The target was a YdhG-like domain-containing protein from bacteria.

Target sequence: MAQPNKTVENDAAVEDCLDRVEPPERQADGRTVAALMARLSGETAHMWGAGIIGFGRYHYRYDSGREGDMCRIGFAPRKAELVFYLAGLDEADFAPLGRHRRGKGCLYIKRLSQIDMAVLERLIVQSIDHMDRIYPR

Starting nanobody, numbered sequentially along the chain: QVQLQESGGGLVQAGGSLRLSCAASGIIGEVLYAAWYRQTPGKQRERIAIIYFGGSTIYVDSVKGRFTISRDDAKNTMYLQMNSLIPEDTAVYYCNLKVLSGGKRTDFWGRGTQVTVSS

Modelled complex:
Amino acid sequence: MAQPNKTVENDAAVEDCLDRVEPPERQADGRTVAALMARLSGETAHMWGAGIIGFGRYHYRYDSGREGDMCRIGFAPRKAELVFYLAGLDEADFAPLGRHRRGKGCLYIKRLSQIDMAVLERLIVQSIDHMDRIYPR
Amino acid sequence: QVQLQESGGGLVQAGGSLRLSCAASGIIGEVLYAAWYRQTPGKQRERIAIIYFGGSTIYVDSVKGRFTISRDDAKNTMYLQMNSLIPEDTAVYYCNLKVLSGGKRTDFWGRGTQVTVSS
């Protein structure tokens, strides 16, 4: 099933996306994550697809021949939760994080107050390290 | 300019201990993590221990429980405590820092220190 309608970088403003996040607590959490990812990655935020705030870029090519670009790390502030797109992590990495869900390859956090921020920062750095190793710049 | 200098290597008998040190100078920017690698002749350099800026550590299975990585941020120095050494631990050990500065993440490496474990 290959539907090539994938997440792609677009020209929408990240600040406009963050300004629309509700409730105010999730907006504040989203701004904290955006600042954290910008600092840890050293990249400027860009919008990808329908609401992903992404940092960095890599090019993929699957065995099927399908290829494209994607952000190296990112998150999306959704209605119920913040959704994180992190790579190169396994179950043991998430154990000390605090209240979260995982599914469909994503990490879901309702509120940053419910997790250990030092652990989240490590997961982000670890994901960036993983991406740098498999997609060298 | 960032410079890393390892020390504490040498010859030790199996079952013994060594503590490696890595002193850093000239750091401009934010240290994201520090790591120890080792390399034996004919093999690729292997990362064996890493400590992230938040203090969390990860080890490869072959050294877990025997080696401990740590940092003293006031001295810009990291350490590798190596206990219960076995001949298979013989290698050149390198320290590594990943530093974020000016929007770039850069690896810095020491010159390495030889550890030889005799049986």

All structures and outcomes reported here were computed, and remain predictions untested by experiment.

## Design 1: positions 56 and 103

The binder received Ser56→Arg in CDR2 and Gly103→Asp in CDR3. Ser56 had rested against target Arg122, while Gly103 grazed target Gly42. The predicted consequence was greatly weakened binding. No reliable pose emerged. Placing one arginine beside another may have caused repulsion, although the two edits could not be separated.

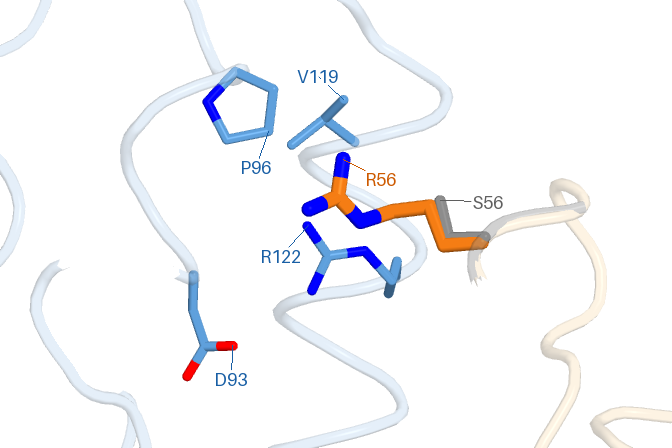
Ser56→Arg overlaid on the earlier pose near target Val119 and Arg122, with the old side chain gray, the new one orange and target residues blue. The close-ups each come from a single predicted structure, whose polar contacts are dashed; the description keeps to bonds found in a majority of the models.

## Design 2: positions 53 and 58

Phe53→Ser and Ile58→Gln replaced CDR2 residues that only brushed target Glu121 and Gln126, respectively. The pair was expected to leave the complex essentially unchanged. Ser53 found no consistent partner, and Gln58 hydrogen-bonded to target Asp93. Both positions appeared peripheral in this pose, and the starting design remained the template.

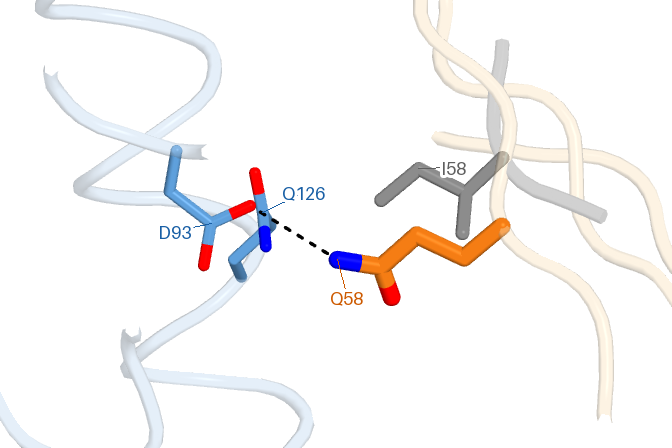
Ile58→Gln with target Asp93 and Gln126.

## Design 3: positions 32 and 33

Leu32→Ile and Tyr33→Leu altered CDR1, where Leu32 had packed against target Val125 and Tyr33 had both packed against and hydrogen-bonded to target Asp129. For this variant, predicted binding deteriorated sharply. The complex could not be placed with confidence. Loss of the tyrosine ring and hydroxyl, or the different branching of isoleucine, may have spoiled the fit against the target helix.

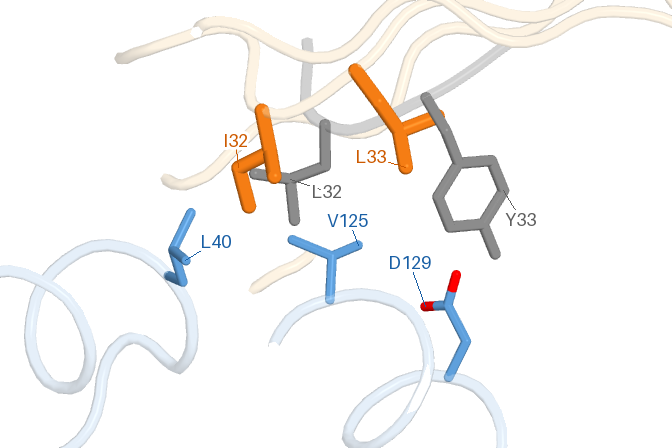
Leu32→Ile and Tyr33→Leu with target Leu40, Val125 and Asp129.

## Design 4: positions 30 and 100

Glu30→Ser in CDR1 was combined with Leu100→Gly in CDR3. Glu30 had formed a salt bridge with target Arg39, and Leu100 had lain against target Arg39 and Leu40. This form was predicted to perform far worse than the template. Its pose was uncertain, plausibly because a charge pair and nonpolar packing were removed from the same patch at once.

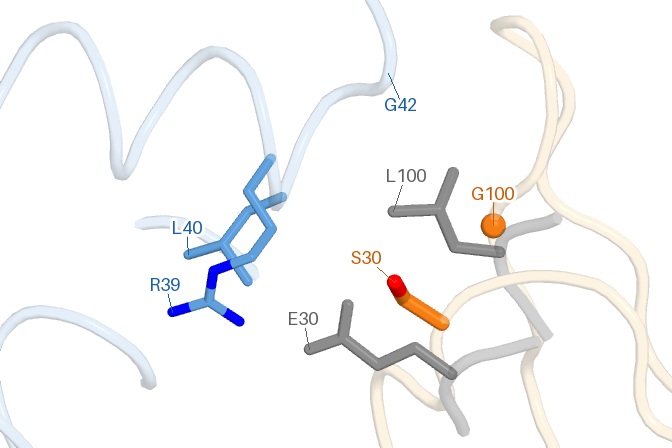
Glu30→Ser and Leu100→Gly with target Arg39, Leu40 and Gly42.

## Design 5: positions 33 and 52

Tyr33→His and Tyr52→Gly replaced two binder tyrosines, the first engaging target Asp129 and the second, in CDR2, covering target Val125 and Gln126. The computed verdict was much poorer binding. No dependable binding mode was found. A smaller ring at one position and no side chain at the other probably left too little surface against the helix.

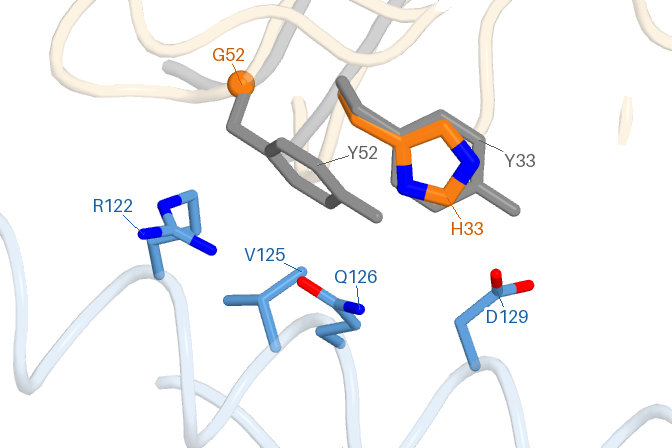
Tyr33→His and Tyr52→Gly overlaid on the earlier pose, with target Arg122, Val125, Gln126 and Asp129.

## Design 6: position 52

Tyr52→His was made alone, at the binder residue lying over target Val125 and Gln126. The modelled consequence was a severe weakening of binding. The pose was again unresolved. Histidine is aromatic but smaller and more polar than tyrosine, which suggested that this site needed a large, mostly nonpolar ring.

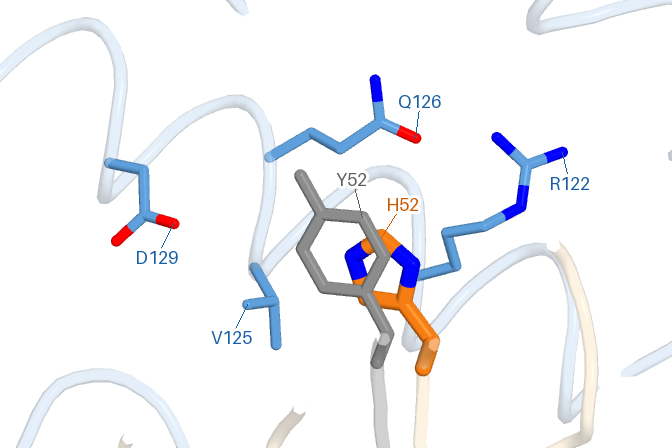
Tyr52→His with target Arg122, Val125, Gln126 and Asp129.

## Design 7: position 58

Ile58→Asn changed a binder residue that had scarcely reached target Gln126. The edit was expected to strengthen the complex, and this design became the template. Asn58 made no persistent contact, and binder Arg105 lost its packing against target Ile128, so the contacts did not explain the gain.

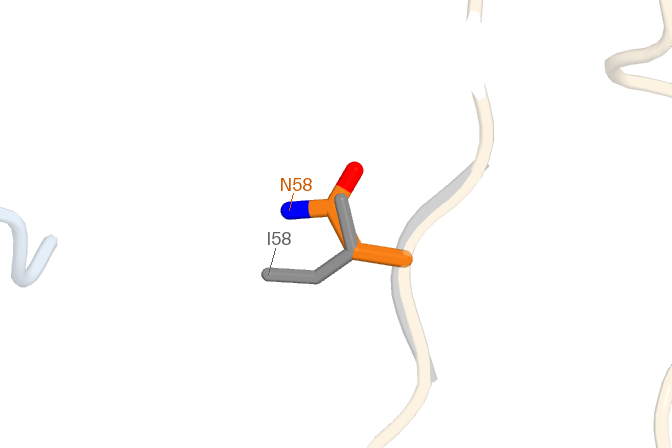
Ile58→Asn with the old binder overlaid on the new pose, and no target residue close enough to draw.

## Design 8: positions 33 and 100

The binder received Tyr33→Phe and Leu100→Ile. In the template, Tyr33 packed against target Asp129, and Leu100 against target Arg39 and Leu40. For this variant, binding probably deteriorated. Phe33 still met Asp129, but Ile100 only skimmed target residues 39 to 42, and binder Tyr52 lost its packing on Asp129. Either looser packing by isoleucine or the missing hydroxyl could have been responsible.

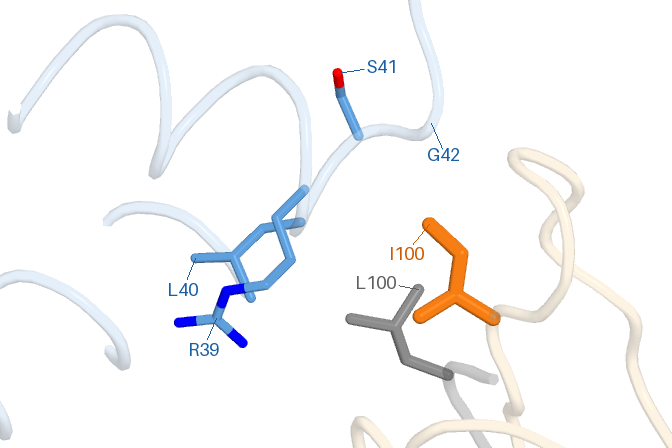
Leu100→Ile with target Arg39, Leu40, Ser41 and Gly42.

## Design 9: positions 52 and 53

Tyr52→His was paired with Phe53→Arg. Binder Tyr52 now spanned target Arg122, Val125, Gln126 and Asp129, hydrogen-bonding to the last, while Phe53 lay against target Glu121, Arg122 and Val125. In the model, this form fell far below the template. It had no credible pose. Since histidine at 52 had been damaging alone, little could be inferred about Arg53.

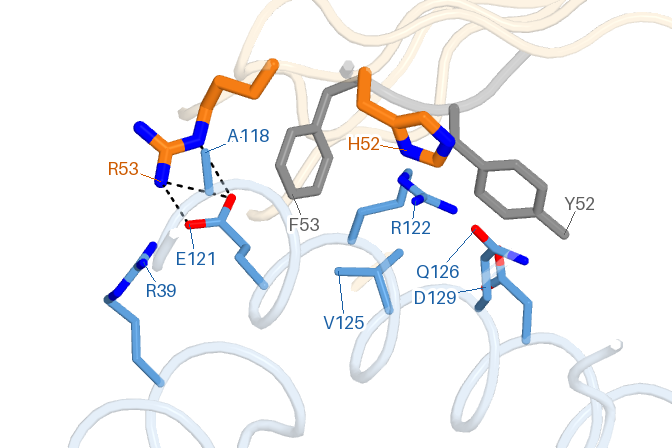
Tyr52→His and Phe53→Arg with target Arg39, Glu121, Arg122, Val125, Gln126 and Asp129.

## Design 10: positions 103 and 105

Gly103→Asn and Arg105→Asn were made in CDR3. Gly103 had lightly touched target Gly42. Arg105, although near the like-charged target Arg137, had hydrogen-bonded to the backbone of target Ser41 and formed a salt bridge with target Asp132. Predicted binding was judged much worse. No pose could be trusted. A short, neutral asparagine was unlikely to bridge both partners, and replacing glycine may also have strained the loop.

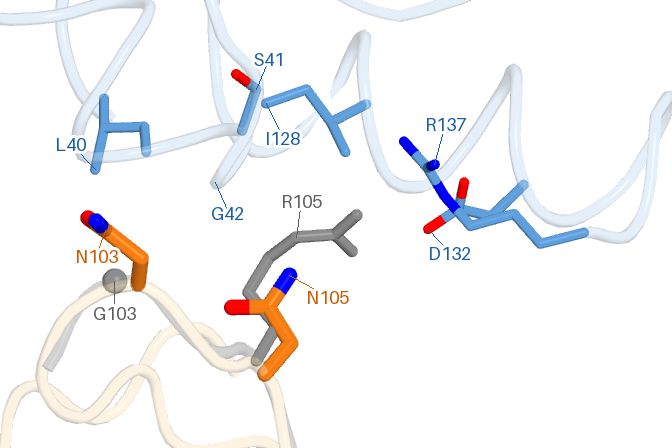
Gly103→Asn and Arg105→Asn overlaid on the earlier pose, with target Ser41, Gly42, Asp132 and Arg137.

## Design 11: positions 56 and 58

Ser56→Asp and Asn58→Leu were introduced in CDR2, where Ser56 packed against target Arg122 and Asn58 had no regular partner. The predicted consequence was stronger binding, and both edits entered the template.

Asp56 formed a salt bridge with Arg122 and packed against it and target Ala118 and Val119, while Leu58 also leaned on Arg122. The pose shifted. Binder Leu32 moved from target Val125 to Leu40, binder Tyr33 gained Val125, and binder Phe53 reached target Arg39. Framework Arg47 lost both its salt bridge with target Asp129 and its unfavorable proximity to target Arg133. The pair probably suited arginine's charged tip and nonpolar stem, although neither edit was tested alone.

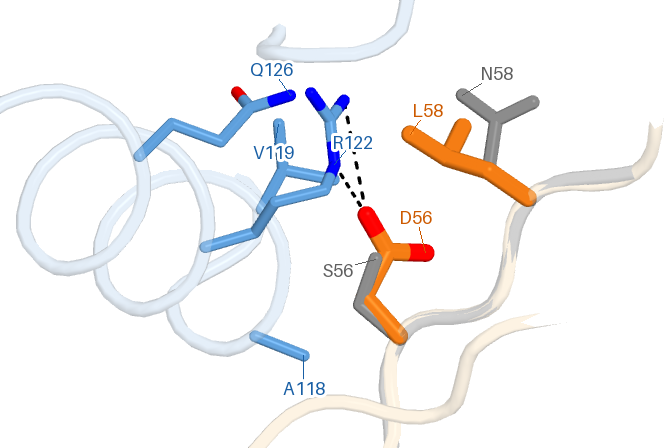
Ser56→Asp and Asn58→Leu with target Ala118, Val119, Arg122 and Gln126, the old binder overlaid on the new pose.

## Design 12: position 103

Gly103→Pro replaced a binder residue in slight contact with target Gly42 and Arg137. The edit was expected to leave the complex about as stable, and was not retained. Pro103 grazed those residues and target Ser41 and Glu43, while binder Lys98 lost its salt bridge with target Asp129. The loop apparently tolerated a rigid residue without finding firm new packing.

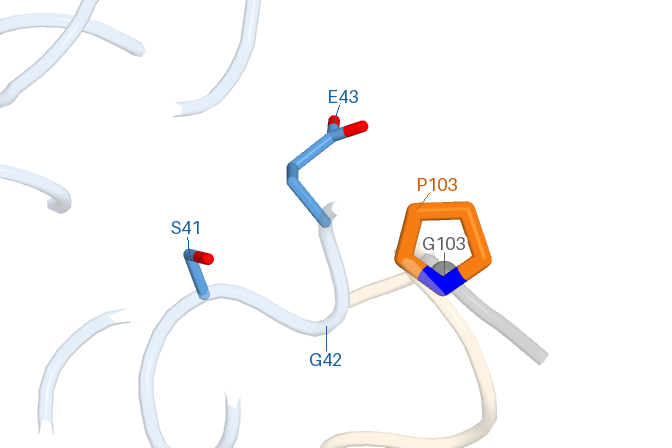
Gly103→Pro with target Ser41, Gly42 and Glu43.

## Design 13: position 52

Tyr52→Gln altered the binder residue resting on target Arg122, Val125 and Gln126. For this variant, predicted binding declined steeply. No convincing pose was obtained. Flexible, polar glutamine, like histidine, presumably could not replace the broad face of tyrosine.

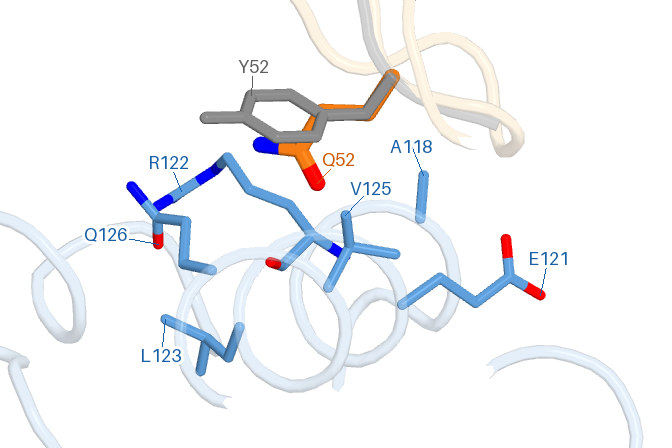
Tyr52→Gln overlaid on the earlier pose, with target Arg122, Val125 and Gln126 among the residues drawn.

## Design 14: positions 58 and 105

Leu58→Phe accompanied Arg105→Gln. Binder Leu58 had packed against target Arg122, while Arg105 had engaged target Ser41, Ile128 and Asp132. This form was computed to perform far worse than the template. The binder had no settled placement. Glutamine could not supply the salt bridge, but crowding by phenylalanine could not be excluded.

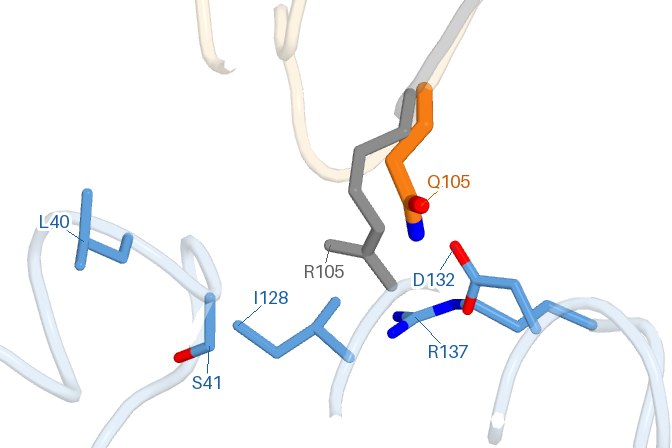
Arg105→Gln overlaid on the earlier pose, with target Ser41, Ile128, Asp132 and Arg137.

## Design 15: positions 53 and 98

Phe53→Ser was combined with Lys98→Arg in CDR3. Phe53 had packed against target Arg39 and Leu40, and Lys98 had formed a salt bridge with target Asp129. The modelled verdict was improved binding, and both edits joined the template.

Arg98 bridged target Asp129 and Asp132, as its broad guanidinium group allows. Ser53 and the backbone of binder Gly54 hydrogen-bonded to target Glu121. Binder Glu30 gained packing against Arg39, although it also approached the like-charged Glu121. The smaller serine may have let CDR2 settle closer, but either edit could have driven the gain.

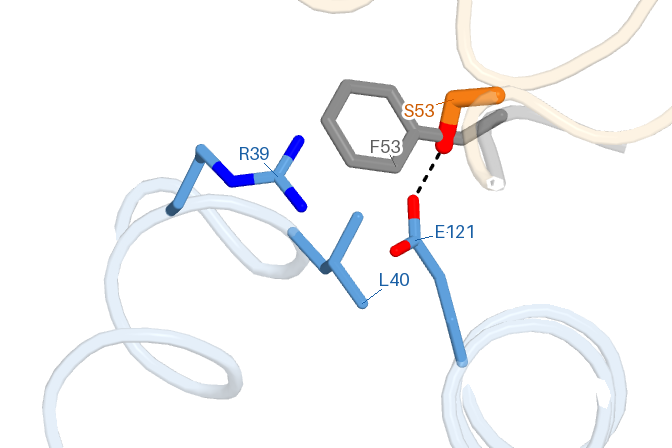
Phe53→Ser with target Arg39, Leu40 and Glu121.

## Design 16: position 105

Arg105→Val replaced the binder side chain that linked the target's Ser41 backbone, Ile128 and Asp132. The predicted consequence was much weaker binding. Val105 held no lasting contact, the pose shifted, and binder Tyr33 lost its hydrogen bond and packing with target Asp129. The arginine therefore seemed to help position the whole binder.

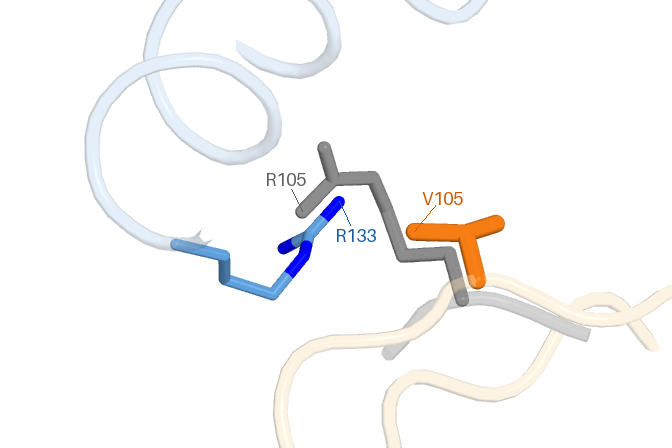
Arg105→Val with target Arg133, the old binder overlaid on the new pose.

## Design 17: position 105

Arg105→Asn was made alone, again at the binder residue contacting target Ser41, Ile128 and Asp132. The edit was expected to weaken the complex. Asn105 hydrogen-bonded to Asp132 but lacked the other contacts, while binder Leu100 gained packing against target Leu40. The remaining polar link may explain why the loss was milder than with valine.

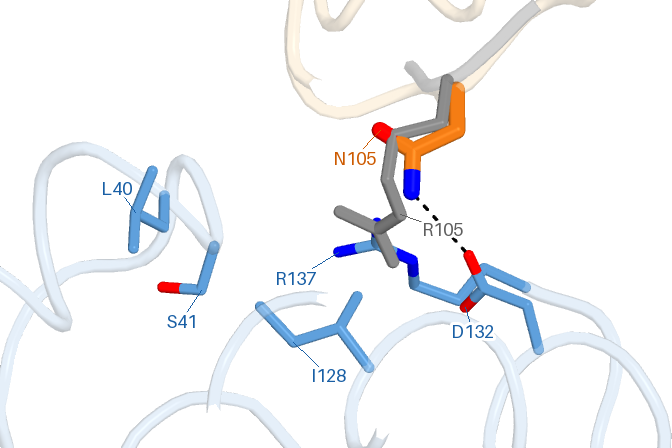
Arg105→Asn with target Leu40, Ser41, Ile128, Asp132 and Arg137.

## Requirements of the target

Design 15 was the best overall, with a confidently modelled interface and far better predicted binding than the start. It carried Phe53→Ser, Ser56→Asp, Ile58→Leu and Lys98→Arg.

Final sequence: QVQLQESGGGLVQAGGSLRLSCAASGIIGEVLYAAWYRQTPGKQRERIAIIYSGGDTLYVDSVKGRFTISRDDAKNTMYLQMNSLIPEDTAVYYCNLRVLSGGKRTDFWGRGTQVTVSS

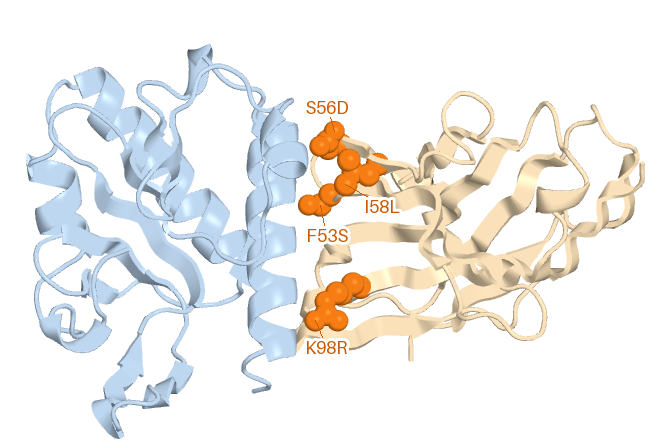
The final complex, with the target pale blue, the binder pale orange and side chains differing from the start as orange spheres.

The predictions favored a binder that covered the helical face from target Ala118 to Asp132 and reached across to target Arg39 through Gly42. Single edits most clearly supported two binder residues: a large aromatic Tyr52 over target Arg122, Val125 and Gln126, and a long, positive Arg105 joining target Ser41, Ile128 and Asp132.

Paired edits pointed to acidic Asp56 and nonpolar Leu58 around target Arg122, a small hydrogen-bonding Ser53 at target Glu121, and Arg98 between target Asp129 and Asp132. They also favored keeping binder Tyr33 against Asp129, acidic Glu30 opposite target Arg39, and leucines at 32 and 100, although these contributions were not isolated. Binder position 103 accepted glycine or proline. The predictions argued against smaller polar residues at 52, shorter neutral residues at 105 and, less certainly, a positive charge at 56.